Designing a minibinder for a Mesorhizobium VbhA domain protein

The target is an antitoxin VbhA domain-containing protein from Mesorhizobium.

Target sequence: MPIRRKATEAGIFDPAEMALLGRVFEQLKLENQSPDERDAIASRIIGNYMAGVVDEDELVSLSRRPLGR

Starting binder: PPDSLQDLLAFNLEALAEAAEEHVPRGDRELVRAARRARRRARRLRGASPRERRRALREAAREIRRIRRLLKEHGYPEAARAPLRRVRRLYE

This is the structural model for those sequences.
């Protein structure tokens, strides 16, 4: 549950926001990803959400890759 | 390009502060102070020790929401979208 742990570190998401972030993370999670890769994905999801990306499909698209790559 | 949560939230704060500095009149004291606070939060977040990291993240997230709200309320919705526009440009 890296996304829940990361979001809890920021400490400001209501249950609907947590559900959205969780659904986006599940769509990007892969079986063979390292813990560092999953941590980076969770961080990107939260960061893009805070930047104003609130659409679920856009969050998935923008968070799949490292920023600027 | 930022890839840690700390860097990504600091990026948000910096983008909002820069947009406020560019578009908001200096006479709007509340927004001028909010831009300065956003830059301080970004610096504090980037320099936070492991013990302070969680607190610094929470303060940064609150400040992002606060300055975005203030920008919209004071008539600068385009400035409030600055982090989003920068994210989108990086993927073009």
């Amino acid at each position: 549950m890296p996304i829940r742990r990361k979001a809890t570190e920021a400490g400001i998401f209501d249950p609907a926001e947590m559900a959205l972030l969780g659904r986006v993370f599940e769509q990007l999670k892969l079986e063979n990803q390292s813990p560092d890769e999953r941590d980076a994905i969770a961080s990107r999801i939260i960061g893009n959400y805070m930047a104003g990306v609130v659409d679920e499909d856009e969050l998935v698209s923008l968070s799949r890759r490292p920023l600027g790559r | 390009p930022p890839d840690s949560l700390q860097d990504l939230l600091a990026f948000n704060l910096e983008a909002l502060a820069e947009a406020a500095e560019e578009h908001v009149p200096r006479g709007d004291r509340e927004l001028v102070r909010a831009a300065r606070r956003a830059r301080r939060r970004a610096r504090r977040l980037r320099g936070a020790s492991p013990r302070e990291r969680r607190r610094a993240l929470r303060e940064a997230a609150r400040e992002i929401r606060r300055i975005r709200r203030l920008l919209k309320e004071h008539g600068y919705p385009e400035a409030a979208r600055a982090p989003l526009r920068r994210v989108r440009r990086l993927y073009e």

All structures and binding effects described here are computed rather than measured.

1. Problem: What do the binder replacements I64F in helix 3 and L90H in helix 4 do to the starting design, our baseline? Solution: Predicted binding is weaker. F64 still meets target M50, while H90 keeps target L67 but loses G68. Elsewhere, binder N12 loses its hydrogen bond to target A51, and binder R65 its salt bridge to target E17. Either replacement could be responsible, and neither is kept.

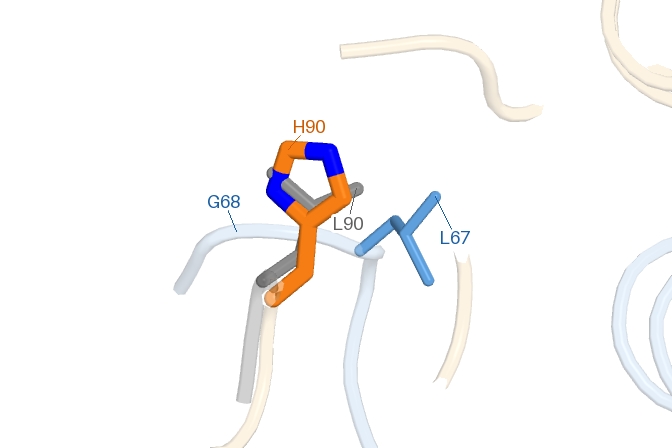
L90H beside target L67 and G68, with the old side chain in gray, the new one in orange and target residues in blue. Throughout, dashed lines are the polar contacts of just the one model drawn; the text goes by what most predictions agree on, which may be fewer bonds.

2. Problem: How does the binder respond to L5Y in helix 1? Solution: Predicted affinity decreases sharply. Leucine rests against target S43 and I46, whereas the tyrosine candidate cannot be placed reliably on the target. The site may be too closely fitted to leucine to take a ring. The baseline stays.

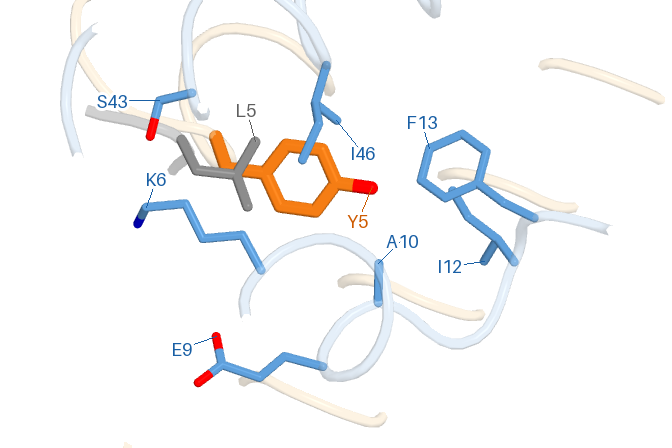
L5Y with nearby target residues, including S43 and I46.

3. Problem: What follows from pairing D3R, in the binder's opening loop, with L57H in helix 3? Solution: The modelled interface deteriorates, and both are dropped. D3 touches target A40 and forms a salt bridge with target R44; arginine, now matching R44 in charge, finds no lasting partner. Position 57 only grazes the target either way. The lost charge pair is a plausible cause, though it is not tested alone.

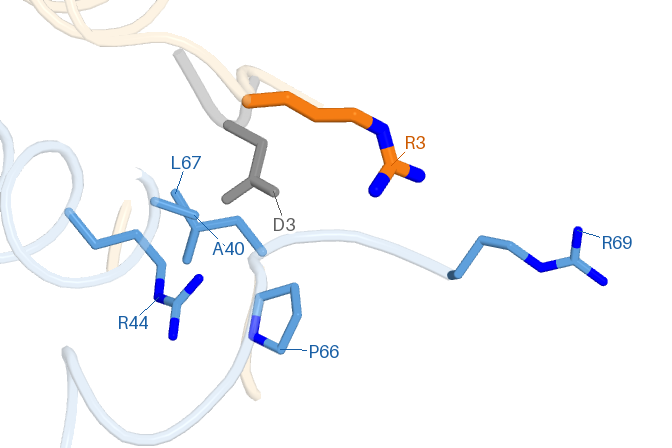
D3R near target A40, R44 and L67.

4. Problem: How does a candidate with D3P in the loop and L9E in helix 1 fare? Solution: Its predicted binding is much weaker, so the baseline holds. No dependable binding position emerges. Proline cannot form a salt bridge with target R44, and glutamate puts a charge where leucine meets the hydrophobic target M50. Either could account for the result.

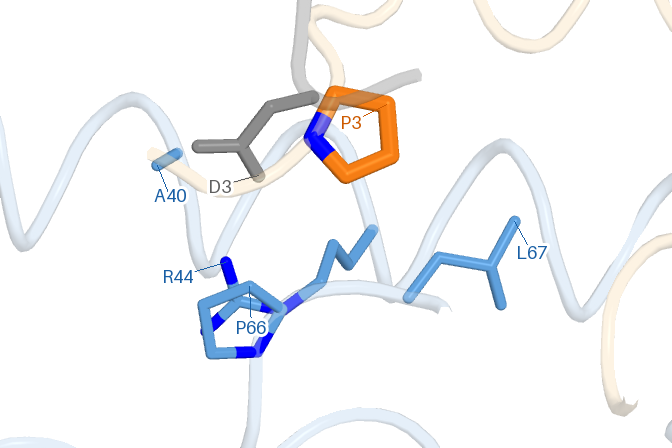
D3P near target A40 and R44, with the candidate laid onto the earlier design's pose.

5. Problem: What happens with P1H at the binder's tip and N12D in helix 1? Solution: Predicted affinity decreases, and the pair is set aside. H1 only brushes target L67, which proline lies against. D12 still touches target A51 but loses asparagine's hydrogen bonds to the G47 and A51 backbone. Aspartate cannot donate to a backbone carbonyl as an amide can, which may contribute.

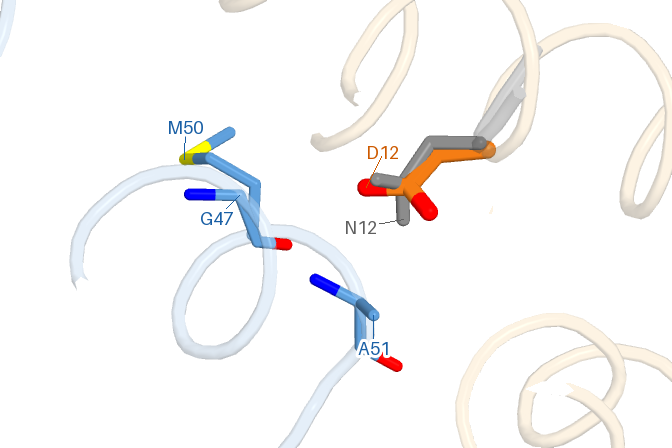
N12D beside target G47, M50 and A51.

6. Problem: What does N12Y do on its own? Solution: The modelled interface deteriorates markedly. Tyrosine keeps the hydrogen bond to target G47 and leans on G47 and M50, but leaves A51. Binder R68 picks up target A51, while binder D3 and L8 both lose target R44, and L8 loses S43 too. The large ring probably shifts how helix 1 sits. N12 is retained.

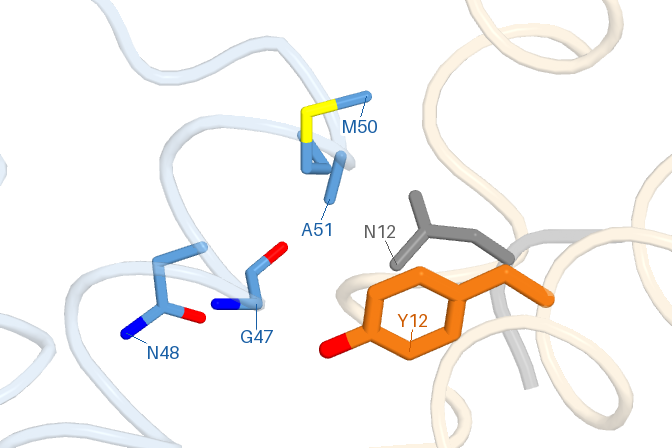
N12Y among target G47, N48, M50 and A51.

7. Problem: What is the effect of R88I in the binder's helix 4? Solution: Predicted binding becomes far weaker, with the binder's placement left uncertain. Arginine forms a salt bridge with target E58, and the shorter, uncharged isoleucine cannot. This suggests that the charge pair helps anchor helix 4, and R88 stays.

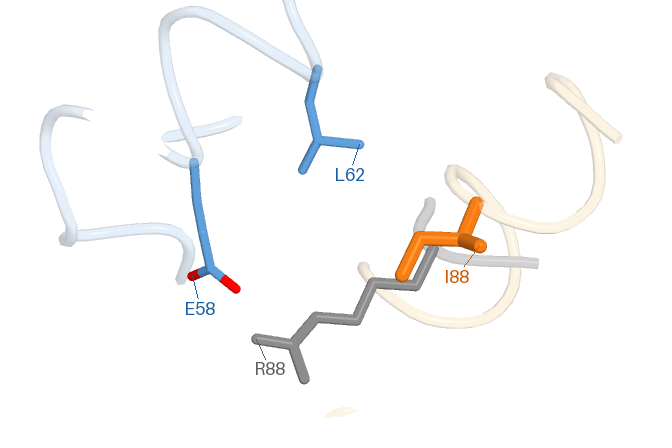
R88I next to target E58 and L62.

8. Problem: How does A61D in helix 3 compare with the baseline? Solution: Predicted affinity decreases steeply, and the replacement is discarded. Alanine sits against target I12, while the aspartate candidate has no reliable bound arrangement. A larger, charged group is probably costly to bury beside this hydrophobic side chain.

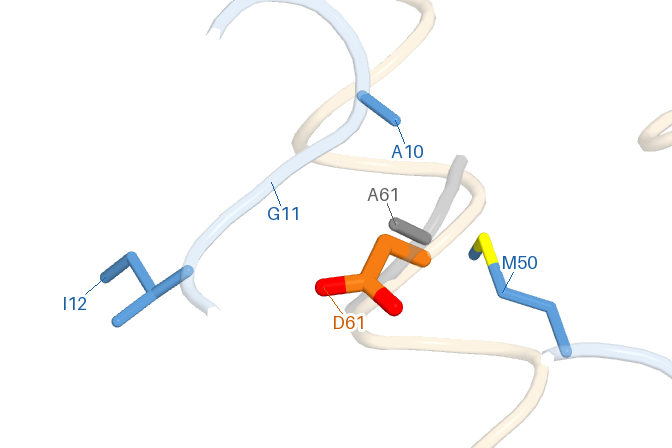
A61D facing target A10, G11, I12 and M50.

9. Problem: What comes of the binder charge reversals R58E in helix 3 and R88E in helix 4? Solution: The modelled interface deteriorates severely, leaving the baseline in place. Binder R58 lies along target A10 and G11, and R88 pairs with target E58; with glutamates, no trustworthy complex emerges. Both may face repulsion, from target E9 and E58 respectively. Since losing R88 alone is already very costly, this says little about binder position 58.

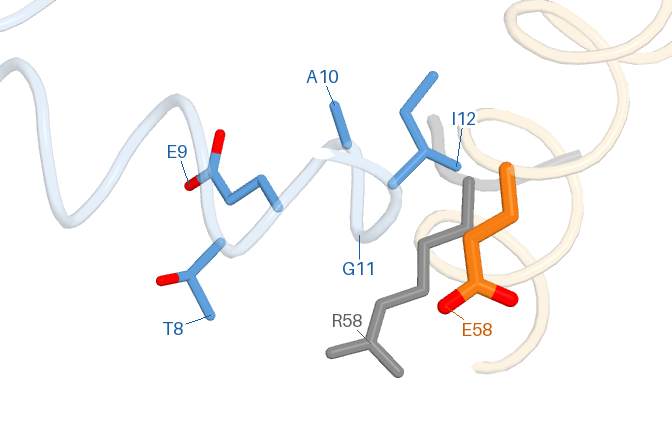
R58E alongside target T8, E9, A10, G11 and I12.

10. Problem: What does L5D do in helix 1? Solution: Predicted binding is much weaker, and the candidate is passed over. Leucine's contacts with target S43 and I46 give way to an uncertain placement. Aspartate is branched like leucine, but it is shorter and charged, and likely a poor partner for the hydrophobic I46.

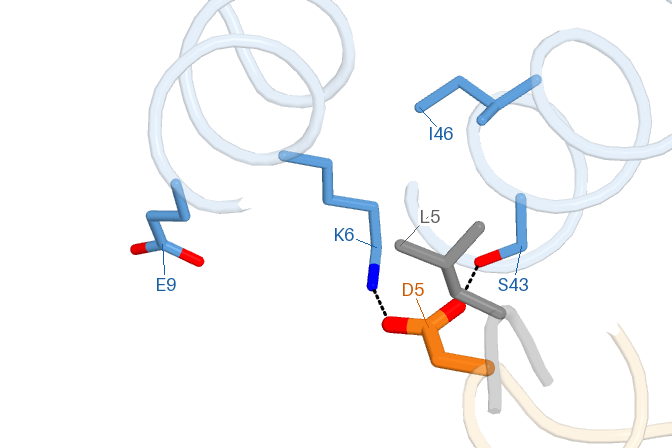
L5D near target K6, E9, S43 and I46.

11. Problem: How is L8K received, one helical turn along? Solution: A large decrease in predicted affinity follows, so L8 remains. Leucine nestles among target S43, R44 and L67, but the lysine candidate finds no convincing position. Lysine presumably gives up that hydrophobic fit while bringing a positive charge close to R44.

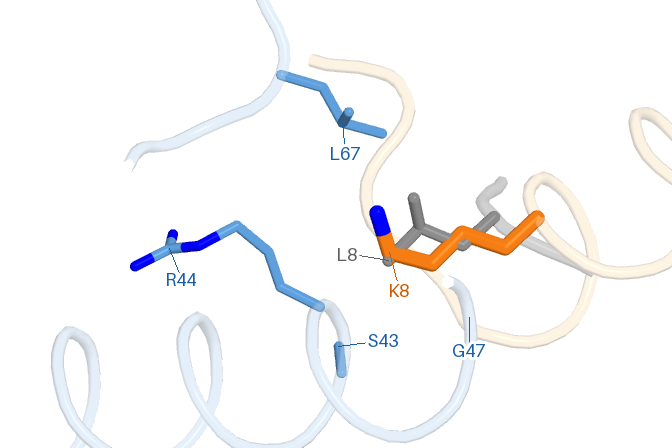
L8K among target S43, R44, G47 and L67.

12. Problem: What happens when binder position 5 takes phenylalanine, L5F? Solution: The modelled interface deteriorates greatly, and the baseline is unchanged. As with tyrosine, the prediction cannot settle where the binder sits. Phenylalanine has no hydroxyl, so hydrophobic character alone seems insufficient beside target S43 and I46; size and shape probably matter too.

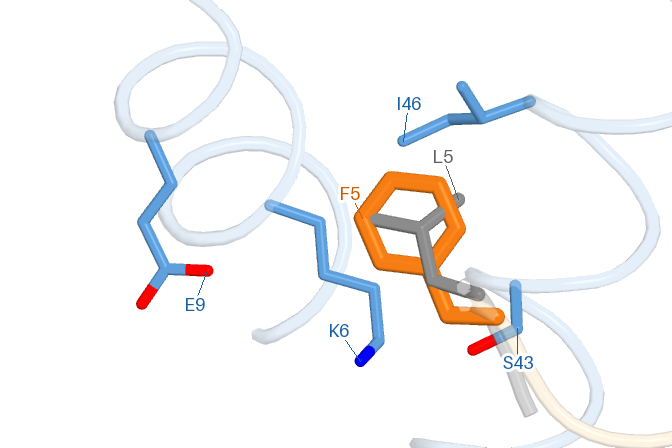
L5F beside target K6, E9, S43 and I46.

13. Problem: What results from L5I together with R62H in helix 3? Solution: Predicted binding is far weaker, and neither is adopted. I5 keeps target I46 but loses S43, and binder D3 and L8 both lose target R44. Binder position 62 has no lasting target contact before or after. Isoleucine branches closer to the backbone than leucine and may unsettle helix 1, although a role for R62H cannot be excluded.

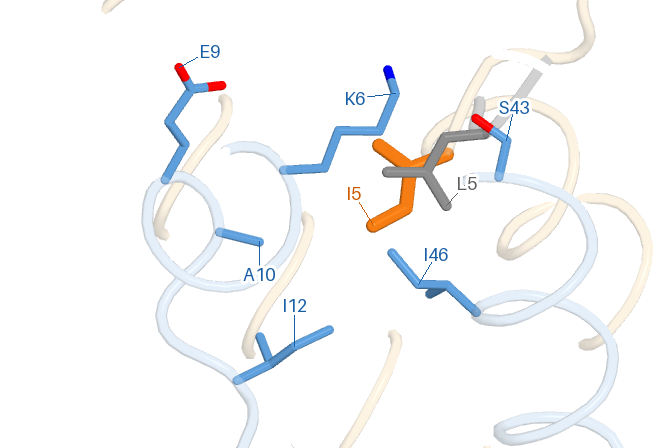
L5I with surrounding target residues, including S43 and I46.

14. Problem: What does the binder replacement R58A do by itself? Solution: Predicted affinity increases, and this candidate becomes the baseline. Arginine's contacts with target A10 and G11 give way to light touches on E9, A10 and I12. Farther off, binder Y91 gains a backbone hydrogen bond to target R65 and loses its bond to P66. A small, neutral side chain may let helix 3 settle more comfortably, but the contacts do not clearly explain the gain.

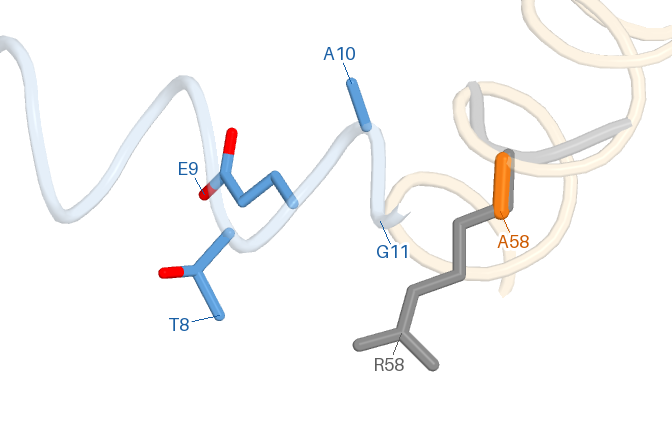
R58A alongside target T8, E9, A10 and G11.

15. Problem: How does P83L in helix 4 affect the baseline carrying R58A? Solution: The modelled interface improves, and P83L is carried forward. Leucine meets target A51 just as proline does. Binder R68 also reaches A51 while binder N12 lets go of it, and binder R65 gains target F13. Leucine offers more hydrophobic surface and restores the backbone NH that proline lacks, so better packing or a steadier helix could be the reason.

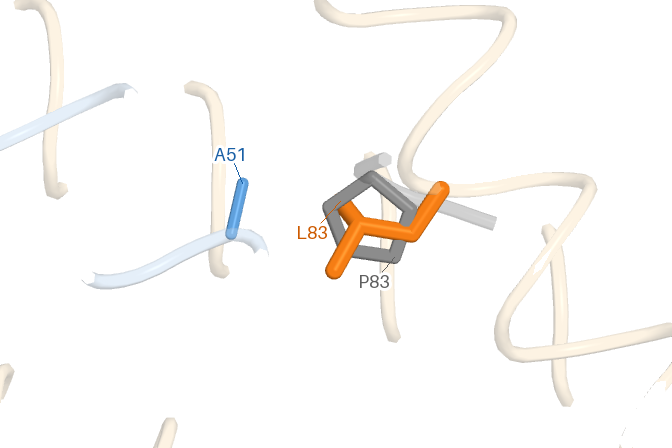
P83L next to target A51.

16. Problem: What do A61G in helix 3 and A80Q in helix 4 do to this baseline? Solution: Predicted binding is stronger, and both are kept. G61 gives up target I12 and only skims A10 and M50, while position 80 has no steady target partner in either form. Binder A58 gains a backbone hydrogen bond with target E9, and binder L9 moves from target M50 to A10. Binder R65 loses target E17 and M50. Glycine may allow a closer approach, but neither replacement can be credited alone.

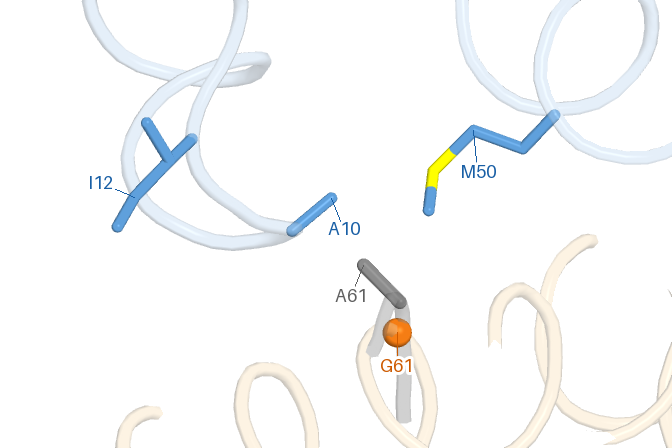
A61G facing target A10, I12 and M50.

The best design carries R58A, A61G, A80Q and P83L. Its predicted binding is far stronger than the starting binder's, and its interface is modelled with confidence.

Final binder: PPDSLQDLLAFNLEALAEAAEEHVPRGDRELVRAARRARRRARRLRGASPRERRRALAEAGREIRRIRRLLKEHGYPEAQRALLRRVRRLYE

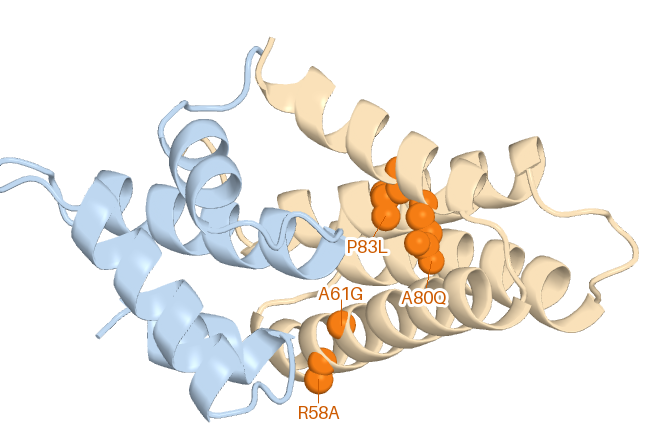
The final complex, with the target in pale blue, the binder in pale orange and side chains that differ from the start as orange spheres.

So what does this target want? Around binder helix 1, the predictions favor leucine at position 5, against target S43 and I46, and at position 8, against target S43, R44 and L67. They also favor an acidic residue at 3 to pair with target R44, and a compact hydrogen-bond donor at 12 for the target G47 backbone, though the evidence for both comes partly or wholly from paired replacements.

On helix 3, the predictions favor small, uncharged residues at binder positions 58 and 61, near target E9, A10 and I12. On helix 4, they favor leucine at 83 beside target A51 and arginine at 88 opposite target E58. Binder Y91, never varied, also carries much of the modelled interface, reaching target R44, N48, L62 and R65 through L67.

The predictions argue against rings at binder positions 5 and 12, against aspartate at 5 or 61 and lysine at 8, and against giving up the positive charge at 88.